A binder for the response regulatory domain of FtcR, a flagellar transcriptional regulator from Brucella abortus, has to meet two kinds of chemistry at once. The site is a helix and its neighboring loops, where hydrophobic side chains lie among acidic and basic ones. Covering nonpolar surface is generally favorable, but taking water away from a charge carries a cost.

The target sequence is: MIVVVDDRDMVTEGYSSWFGREGITTTGFTPTDFDEWVESVPEQDIMAIEAFLIGECADQHRLPARIRERCKAPVIAVNDRPSLEHTLELFQSGVDDVVRKPVHVREILARINAIR

The starting design, a helical minibinder of 71 residues, is: NSAANQSPAELRAFARRLVRNVRRGLRELDTERHRHHADAIRRYIALIERALRRGDDENLGALYDIMSQGQ

Predicted starting complex, target first:
């Protein structure tokens, strides 16, 4: 299962549709709902998560630390044309990779596998 | 390739074309084996049509970024 965090339903539902075609279940959250969920999710459920995809949102750079407190799954930022400075900030926050949109879900899967 | 390179009119044309194509494919998927997938597609169509009605260029841009690479 892959978790997707983004403020926009178009993004979270879009990934659900695309990953579903690859036989992969996704769960989408807004950043606010994600903060609540990541602190309360049972250990066995979070340990089953294969990766976290975090989209552009308020406090995107704070999400990796919250995830790292709970598990070691890959954390990938998916951004539209991040500057070099923003990209470095995201890596400093603890993401494993920064991927520029547009990107195919098969490429995202390959990057997840390369990190694992 | 990016939504940033598309005009609002181009984003709307893409969205309308995508809905037509996906609805056509959905008629071919309407089996019990694919019911959950069909329901997810219907939800996504509803989001696209809402964005078209509201003139929501931000969400139409997000749609373009996600769907233009996978076609």

All structures and outcomes here are computed predictions, and none has been confirmed by experiment. Each round makes one substitution in the incumbent, the best design so far.

Round 1 tests Arg43Ala in the binder's second helix, where the arginine forms a salt bridge with target Glu13. With this substitution, the binder is expected to bind less tightly. The variant cannot be placed reliably on the target, but a plausible cause is that alanine has neither the reach nor the charge to engage Glu13.

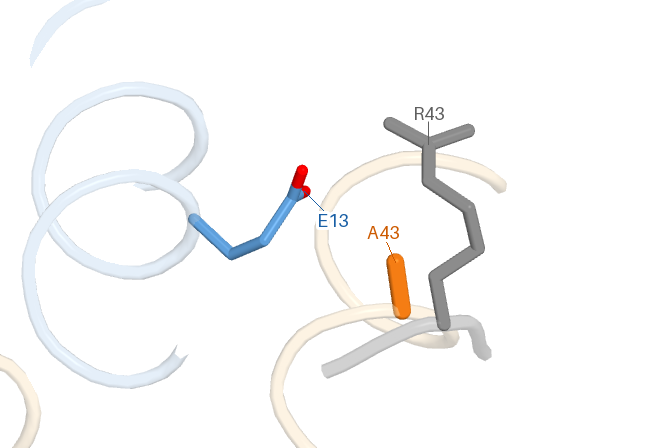
Arg43Ala is overlaid on the incumbent's pose beside target Glu13, with the old side chain gray, the new one orange and target residues blue. Here and below, any dashes link polar atoms that lie close in one sampled model; some don't hold up in repeat predictions, and the text doesn't count them.

Round 2 tests Gly70Ala in the binder's C-terminal loop, where the glycine only grazes target Trp18 and His104. The variant's predicted binding underperforms the incumbent's, and no dependable bound structure emerges. Glycine allows backbone angles and close approaches that even a methyl group hinders, and the loop may need that freedom.

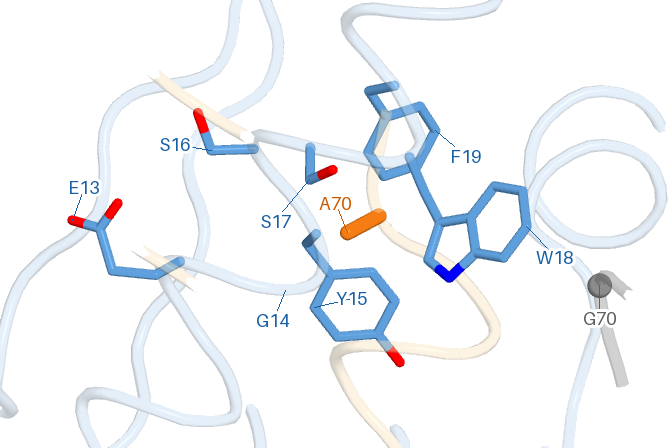
Gly70Ala is overlaid on the incumbent's pose, with target residues Glu13 through Phe19.

Round 3 brings Leu47Ile to the second helix, where the leucine rests against target Asp9 and Glu13. The predicted outcome for binding is essentially no change. Isoleucine keeps both contacts and adds target Met10. Elsewhere, binder Arg50 pairs with target Asp9 and binder Ala62 leaves Met10. Either aliphatic shape seems to serve, and because a tie leaves the incumbent in place, leucine stays.

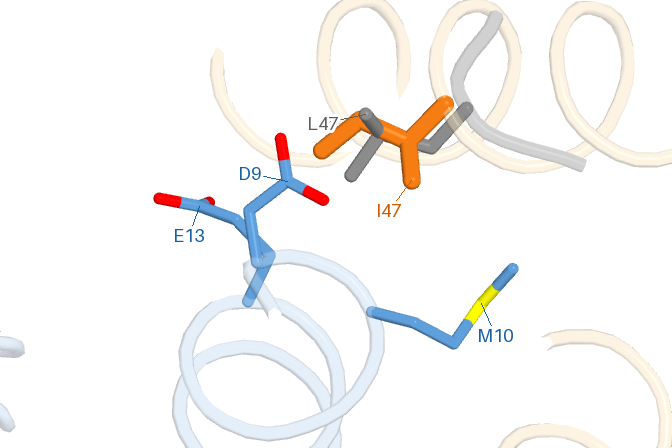
Leu47Ile is shown with target Asp9, Met10 and Glu13.

Round 4 tests Gln69Val in the terminal loop, where the glutamine lies against target Pro102. This binder is predicted to grip the target about as well as the incumbent. Valine touches target Pro102, Val103 and His104, a reminder that wider contact need not bring a benefit.

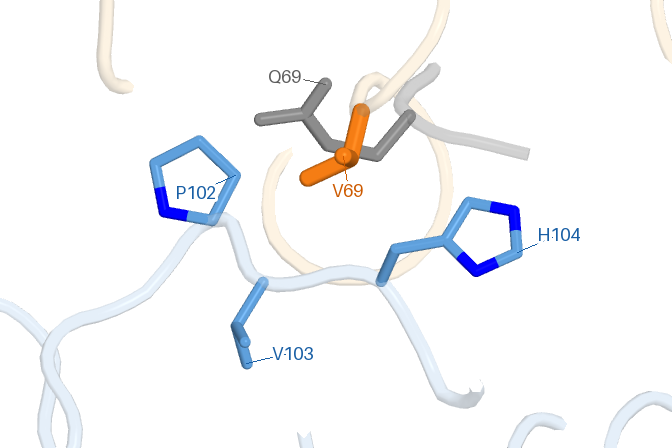
Gln69Val is shown with target Pro102, Val103 and His104.

Round 5 tests Asn59Phe in the third helix, where the asparagine contacts target Met10. The substitution appears detrimental to predicted binding, and the variant's placement is uncertain. Aromatic rings often pair well with methionine, so the difficulty may be a lack of room.

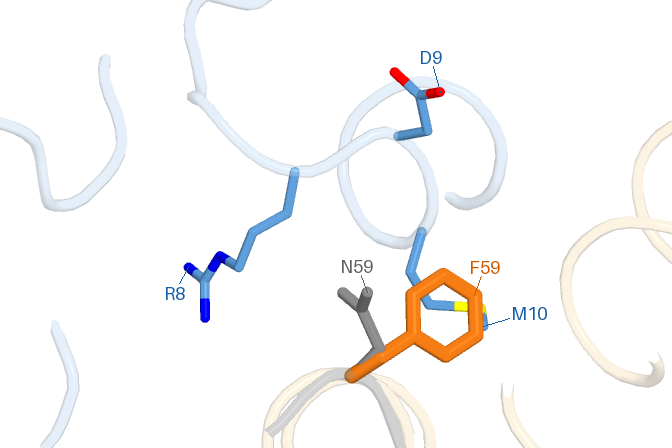
Asn59Phe is overlaid on the incumbent's pose near target Arg8, Asp9 and Met10.

Round 6 tests Tyr44Leu in the second helix. The tyrosine covers target Met10, Glu13 and Gly14 and hydrogen-bonds to the Met10 backbone. With leucine, the binder is expected to bind far more tightly, and the variant becomes the incumbent.

Leucine keeps only the Glu13 and Gly14 contacts, but binder His37, Ala40 and Leu47 now reach target Gly20, Ser16 and Met10, respectively. Binder Ala62 loses touch with Met10, and binder Asp65 is no longer close to the like charge of target Asp80. Because Gly14 has no side chain, a partner helix can approach closely there. The bulky tyrosine probably holds the helices apart, at a cost that its hydrogen bond does not repay.

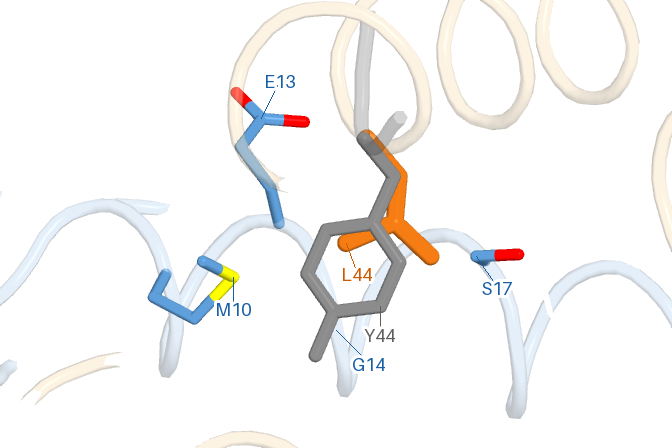
Tyr44Leu is shown with target Met10, Glu13, Gly14 and Ser17.

Round 7 tests Met67Phe in the third helix, where the methionine sits against target Gly14 and Trp18. The variant's modelled binding parallels the incumbent's. Phenylalanine covers the same residues, while binder Asp65 returns to the vicinity of target Asp80. This patch seems to accept either large hydrophobic side chain.

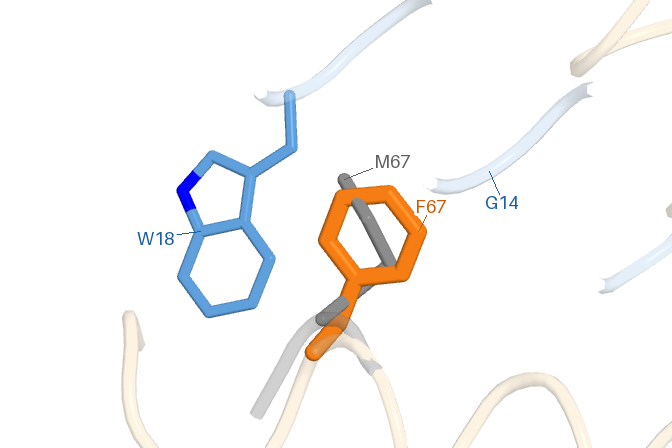
Met67Phe is shown with target Gly14 and Trp18.

Round 8 introduces Arg43Trp, replacing an arginine that now lies along target Glu13 as well as pairing with its charge. The computed outcome for binding is a large decline, with no trustworthy bound arrangement. A broad, rigid, neutral ring is probably a poor partner for the carboxylate.

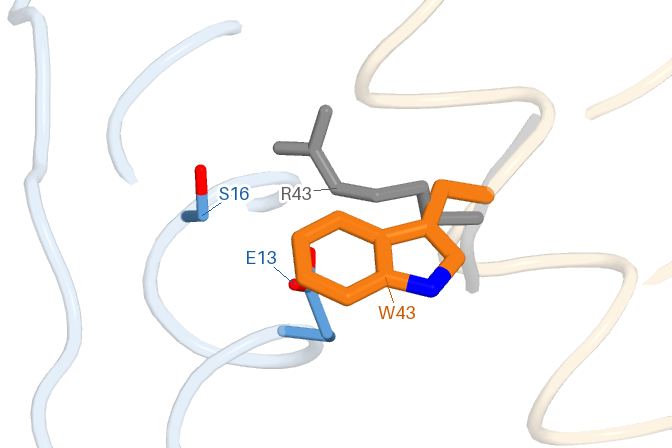
Arg43Trp is overlaid on the incumbent's pose near target Glu13 and Ser16.

Round 9 tests Gly25Glu in the first helix, where the glycine has no consistent contact with the target. This binder is predicted to grip the target better, and it becomes the incumbent. The glutamate leans on target Arg21 and forms a salt bridge with it, although binder Asp65 again sits near target Asp80. The gain could come from the new contact, from steadying the helix by replacing a flexible glycine, or from both.

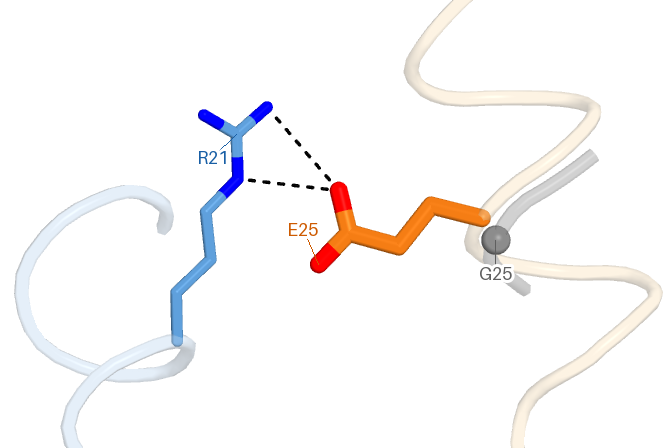
Gly25Glu is shown with target Arg21.

Round 10 tests Gln69Leu, at a loop glutamine that by now touches target Pro102, Val103 and His104. The substitution appears beneficial to predicted binding and is carried forward. Leucine meets the same residues, while the backbone of binder Gly70 gains a hydrogen bond to target Arg21 and binder Ile66 loses contact with target Trp18. Hydrophobicity alone may not explain the gain, since valine makes no difference in round 4. Leucine's longer reach may seat the loop better, though the two are tested in different incumbents.

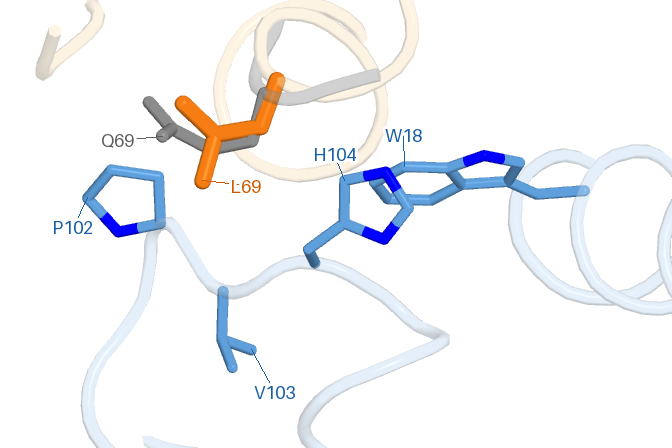
Gln69Leu is shown with target Trp18, Pro102, Val103 and His104.

Round 11 tests Arg43Lys, at the arginine salt-bridged to target Glu13. With lysine, the binder is expected to bind about as tightly. Lysine still lies against Glu13 but makes no salt bridge. Taken with alanine and tryptophan, this suggests that a long, flexible, positive side chain matters more than a particular ion pair.

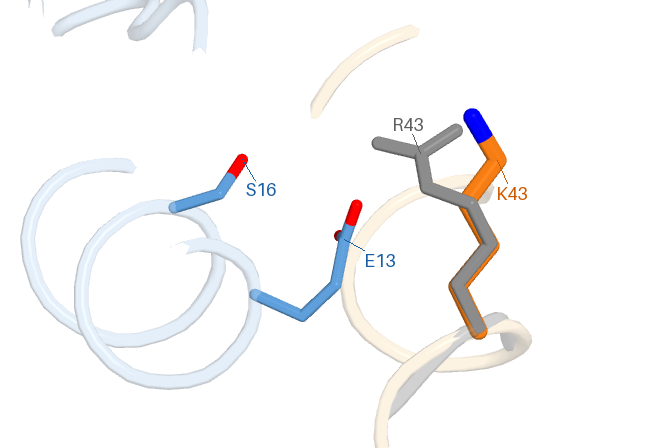
Arg43Lys is shown with target Glu13 and Ser16.

Round 12 revisits Gly70Ala, now that the glycine's backbone hydrogen-bonds to target Arg21. The variant's predicted binding falls far below the incumbent's, and again its position on the target is unresolved. Alanine is costly both before and after that hydrogen bond appears, which points to a need for glycine's flexibility or small size.

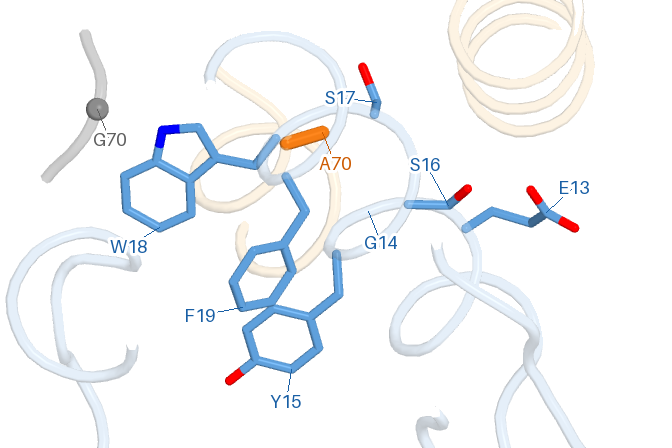
Gly70Ala is superimposed on the current incumbent's pose, alongside target Glu13 through Phe19.

Round 13 reverses a charge with Glu25Arg, where the glutamate contacts target Arg21 through packing and a salt bridge. The predicted outcome for binding is no appreciable change. The new arginine rests against Arg21 despite their like charges. The salt bridge therefore seems dispensable, and the gain in round 9 more likely reflects having a long, helix-friendly residue in place of glycine.

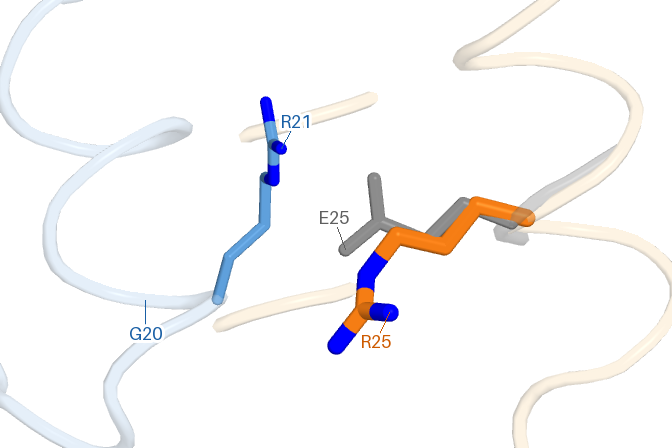
Glu25Arg is shown with target Gly20 and Arg21.

Round 14 tests His36Thr in the second helix, where the histidine just brushes target Thr25. The modelled grip on the target is about the same. Threonine makes equally faint contact, suggesting a peripheral position. Binder Glu25 also stops packing against target Arg21, at no evident cost.

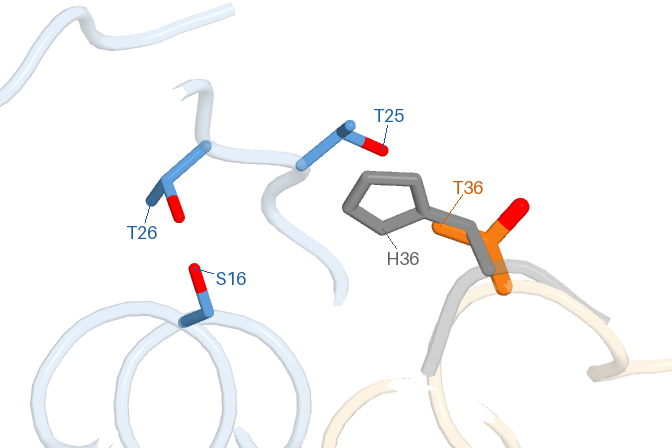
His36Thr is shown with target Ser16, Thr25 and Thr26.

Round 15 tests His36Tyr at the same histidine, on the fringe of target Thr25. The substitution appears inconsequential for predicted binding. Tyrosine presses against Thr25 and hydrogen-bonds with target Thr26, including its backbone. Binder Ile66 gains target Gly14, while binder Glu25 loses its packing with target Arg21. Hydrogen bonds at an exposed rim may simply replace those made with water.

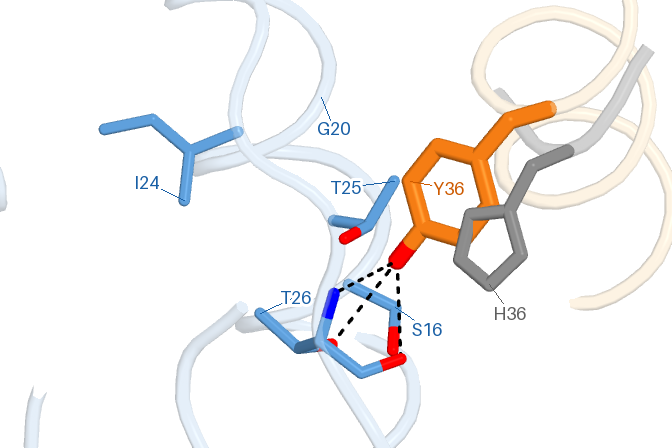
His36Tyr is shown with target Ser16, Gly20, Ile24, Thr25 and Thr26.

Round 16 tests Ile66Ala in the third helix, where the isoleucine nestles against target Val11 and Tyr15. With alanine, the binder is expected to bind far less tightly. Those contacts give way to glancing ones with target Trp18 and Lys101. A methyl group probably cannot fill the hydrophobic space that isoleucine occupies.

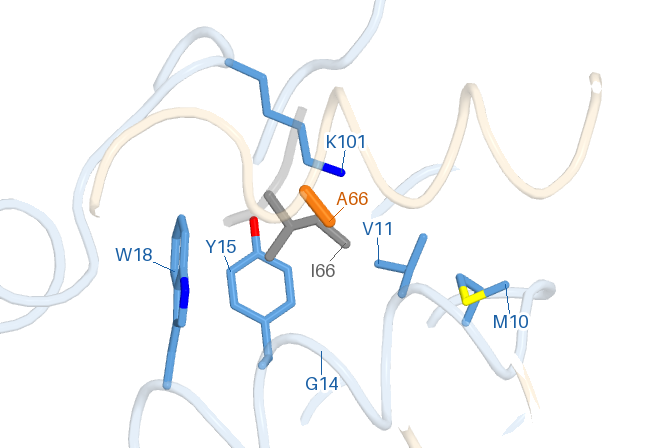
Ile66Ala is shown with target Met10, Val11, Gly14, Tyr15, Trp18 and Lys101.

Round 17 tests His36Ser, again replacing the histidine that skims target Thr25. The variant's computed binding is on a par with the incumbent's. Serine also scarcely reaches Thr25. With small and large replacements performing alike, this position seems to contribute little.

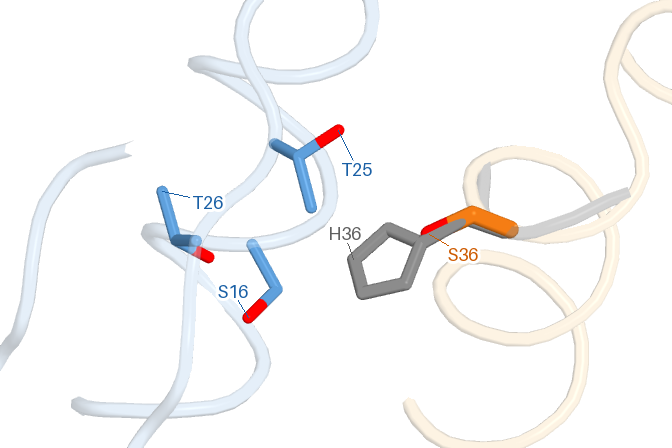
His36Ser is shown with target Ser16, Thr25 and Thr26.

Round 18 brings Asp65Val to the third helix, where the aspartate lies near the likewise negative target Asp80. The predicted outcome for binding is a steep decline. Valine removes the apparent repulsion and touches target Lys101, so the contacts do not explain the result. The aspartate might benefit from that lysine's charge, or a beta-branched valine might disturb the helix, but one variant cannot settle the matter.

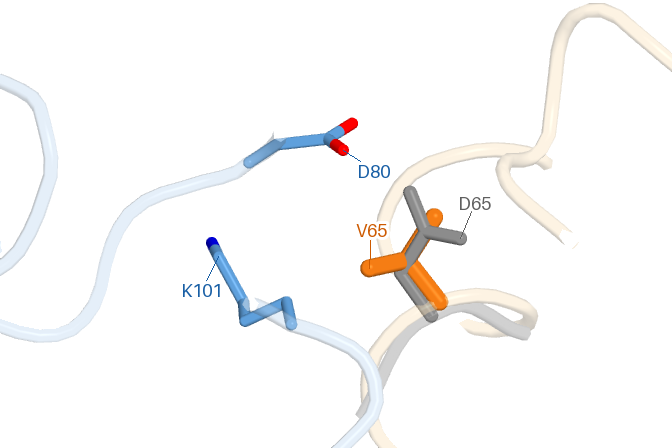
Asp65Val is shown with target Asp80 and Lys101.

Round 19 tests Ala62Asp in the third helix, where the alanine makes only marginal contact with target Arg8 and Val11. This binder is predicted to grip the target about as well as the incumbent. The aspartate settles against Arg8 in a salt bridge, and binder Ile66 gains target Gly14 and Lys101. The cost of stripping water from the charges may cancel their attraction, and alanine stays.

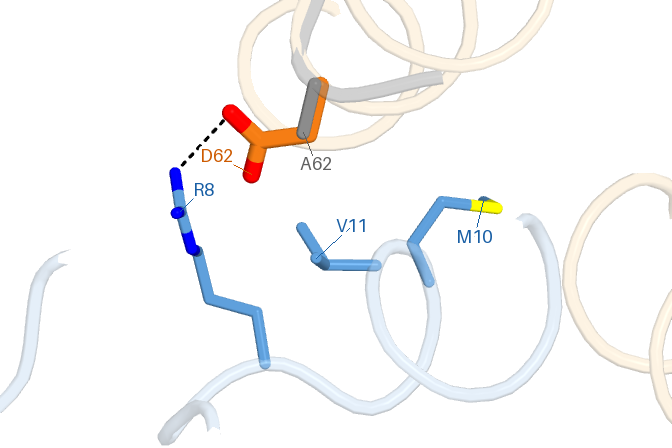
Ala62Asp is shown with target Arg8, Met10 and Val11.

The best design overall is the incumbent from round 10, Gly25Glu/Tyr44Leu/Gln69Leu. It is predicted to bind far better than the starting design, and its interface is modelled with confidence.

Its sequence is: NSAANQSPAELRAFARRLVRNVRRELRELDTERHRHHADAIRRLIALIERALRRGDDENLGALYDIMSLGQ

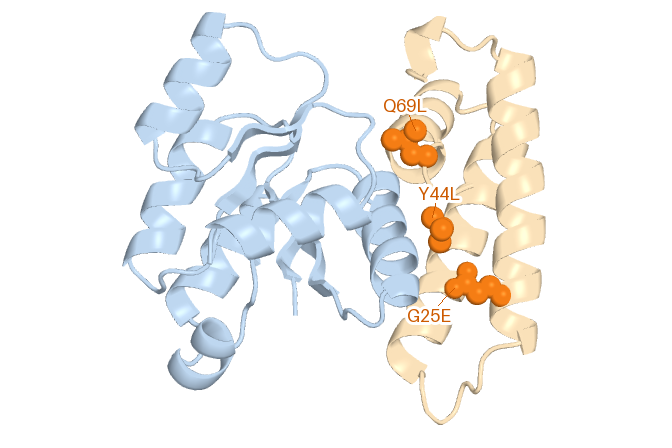
The final complex is shown with the target pale blue, the binder pale orange and the side chains of Gly25Glu/Tyr44Leu/Gln69Leu as orange spheres.

The predictions favor a binder that fits closely along the target helix with hydrophobic side chains of suitable size. Binder position 44 does much better with leucine than tyrosine over target Glu13 and Gly14, and position 66 needs more bulk than alanine, as isoleucine supplies against target Val11 and Tyr15. Binder position 47 accepts leucine or isoleucine, and position 67 methionine or phenylalanine. In the terminal loop, the favored pair is Leu69, against target Pro102 through His104, followed by Gly70.

Around this core, the predictions favor arginine or lysine at binder position 43, facing target Glu13, and a long, helix-friendly residue of either charge at position 25, near target Arg21. They advise against alanine or tryptophan at binder position 43, phenylalanine at 59, valine at 65 and alanine at 70. Extra hydrogen bonds or salt bridges from positions 36 and 62 bring no predicted gain, so close packing deserves attention before polar contacts at the rim.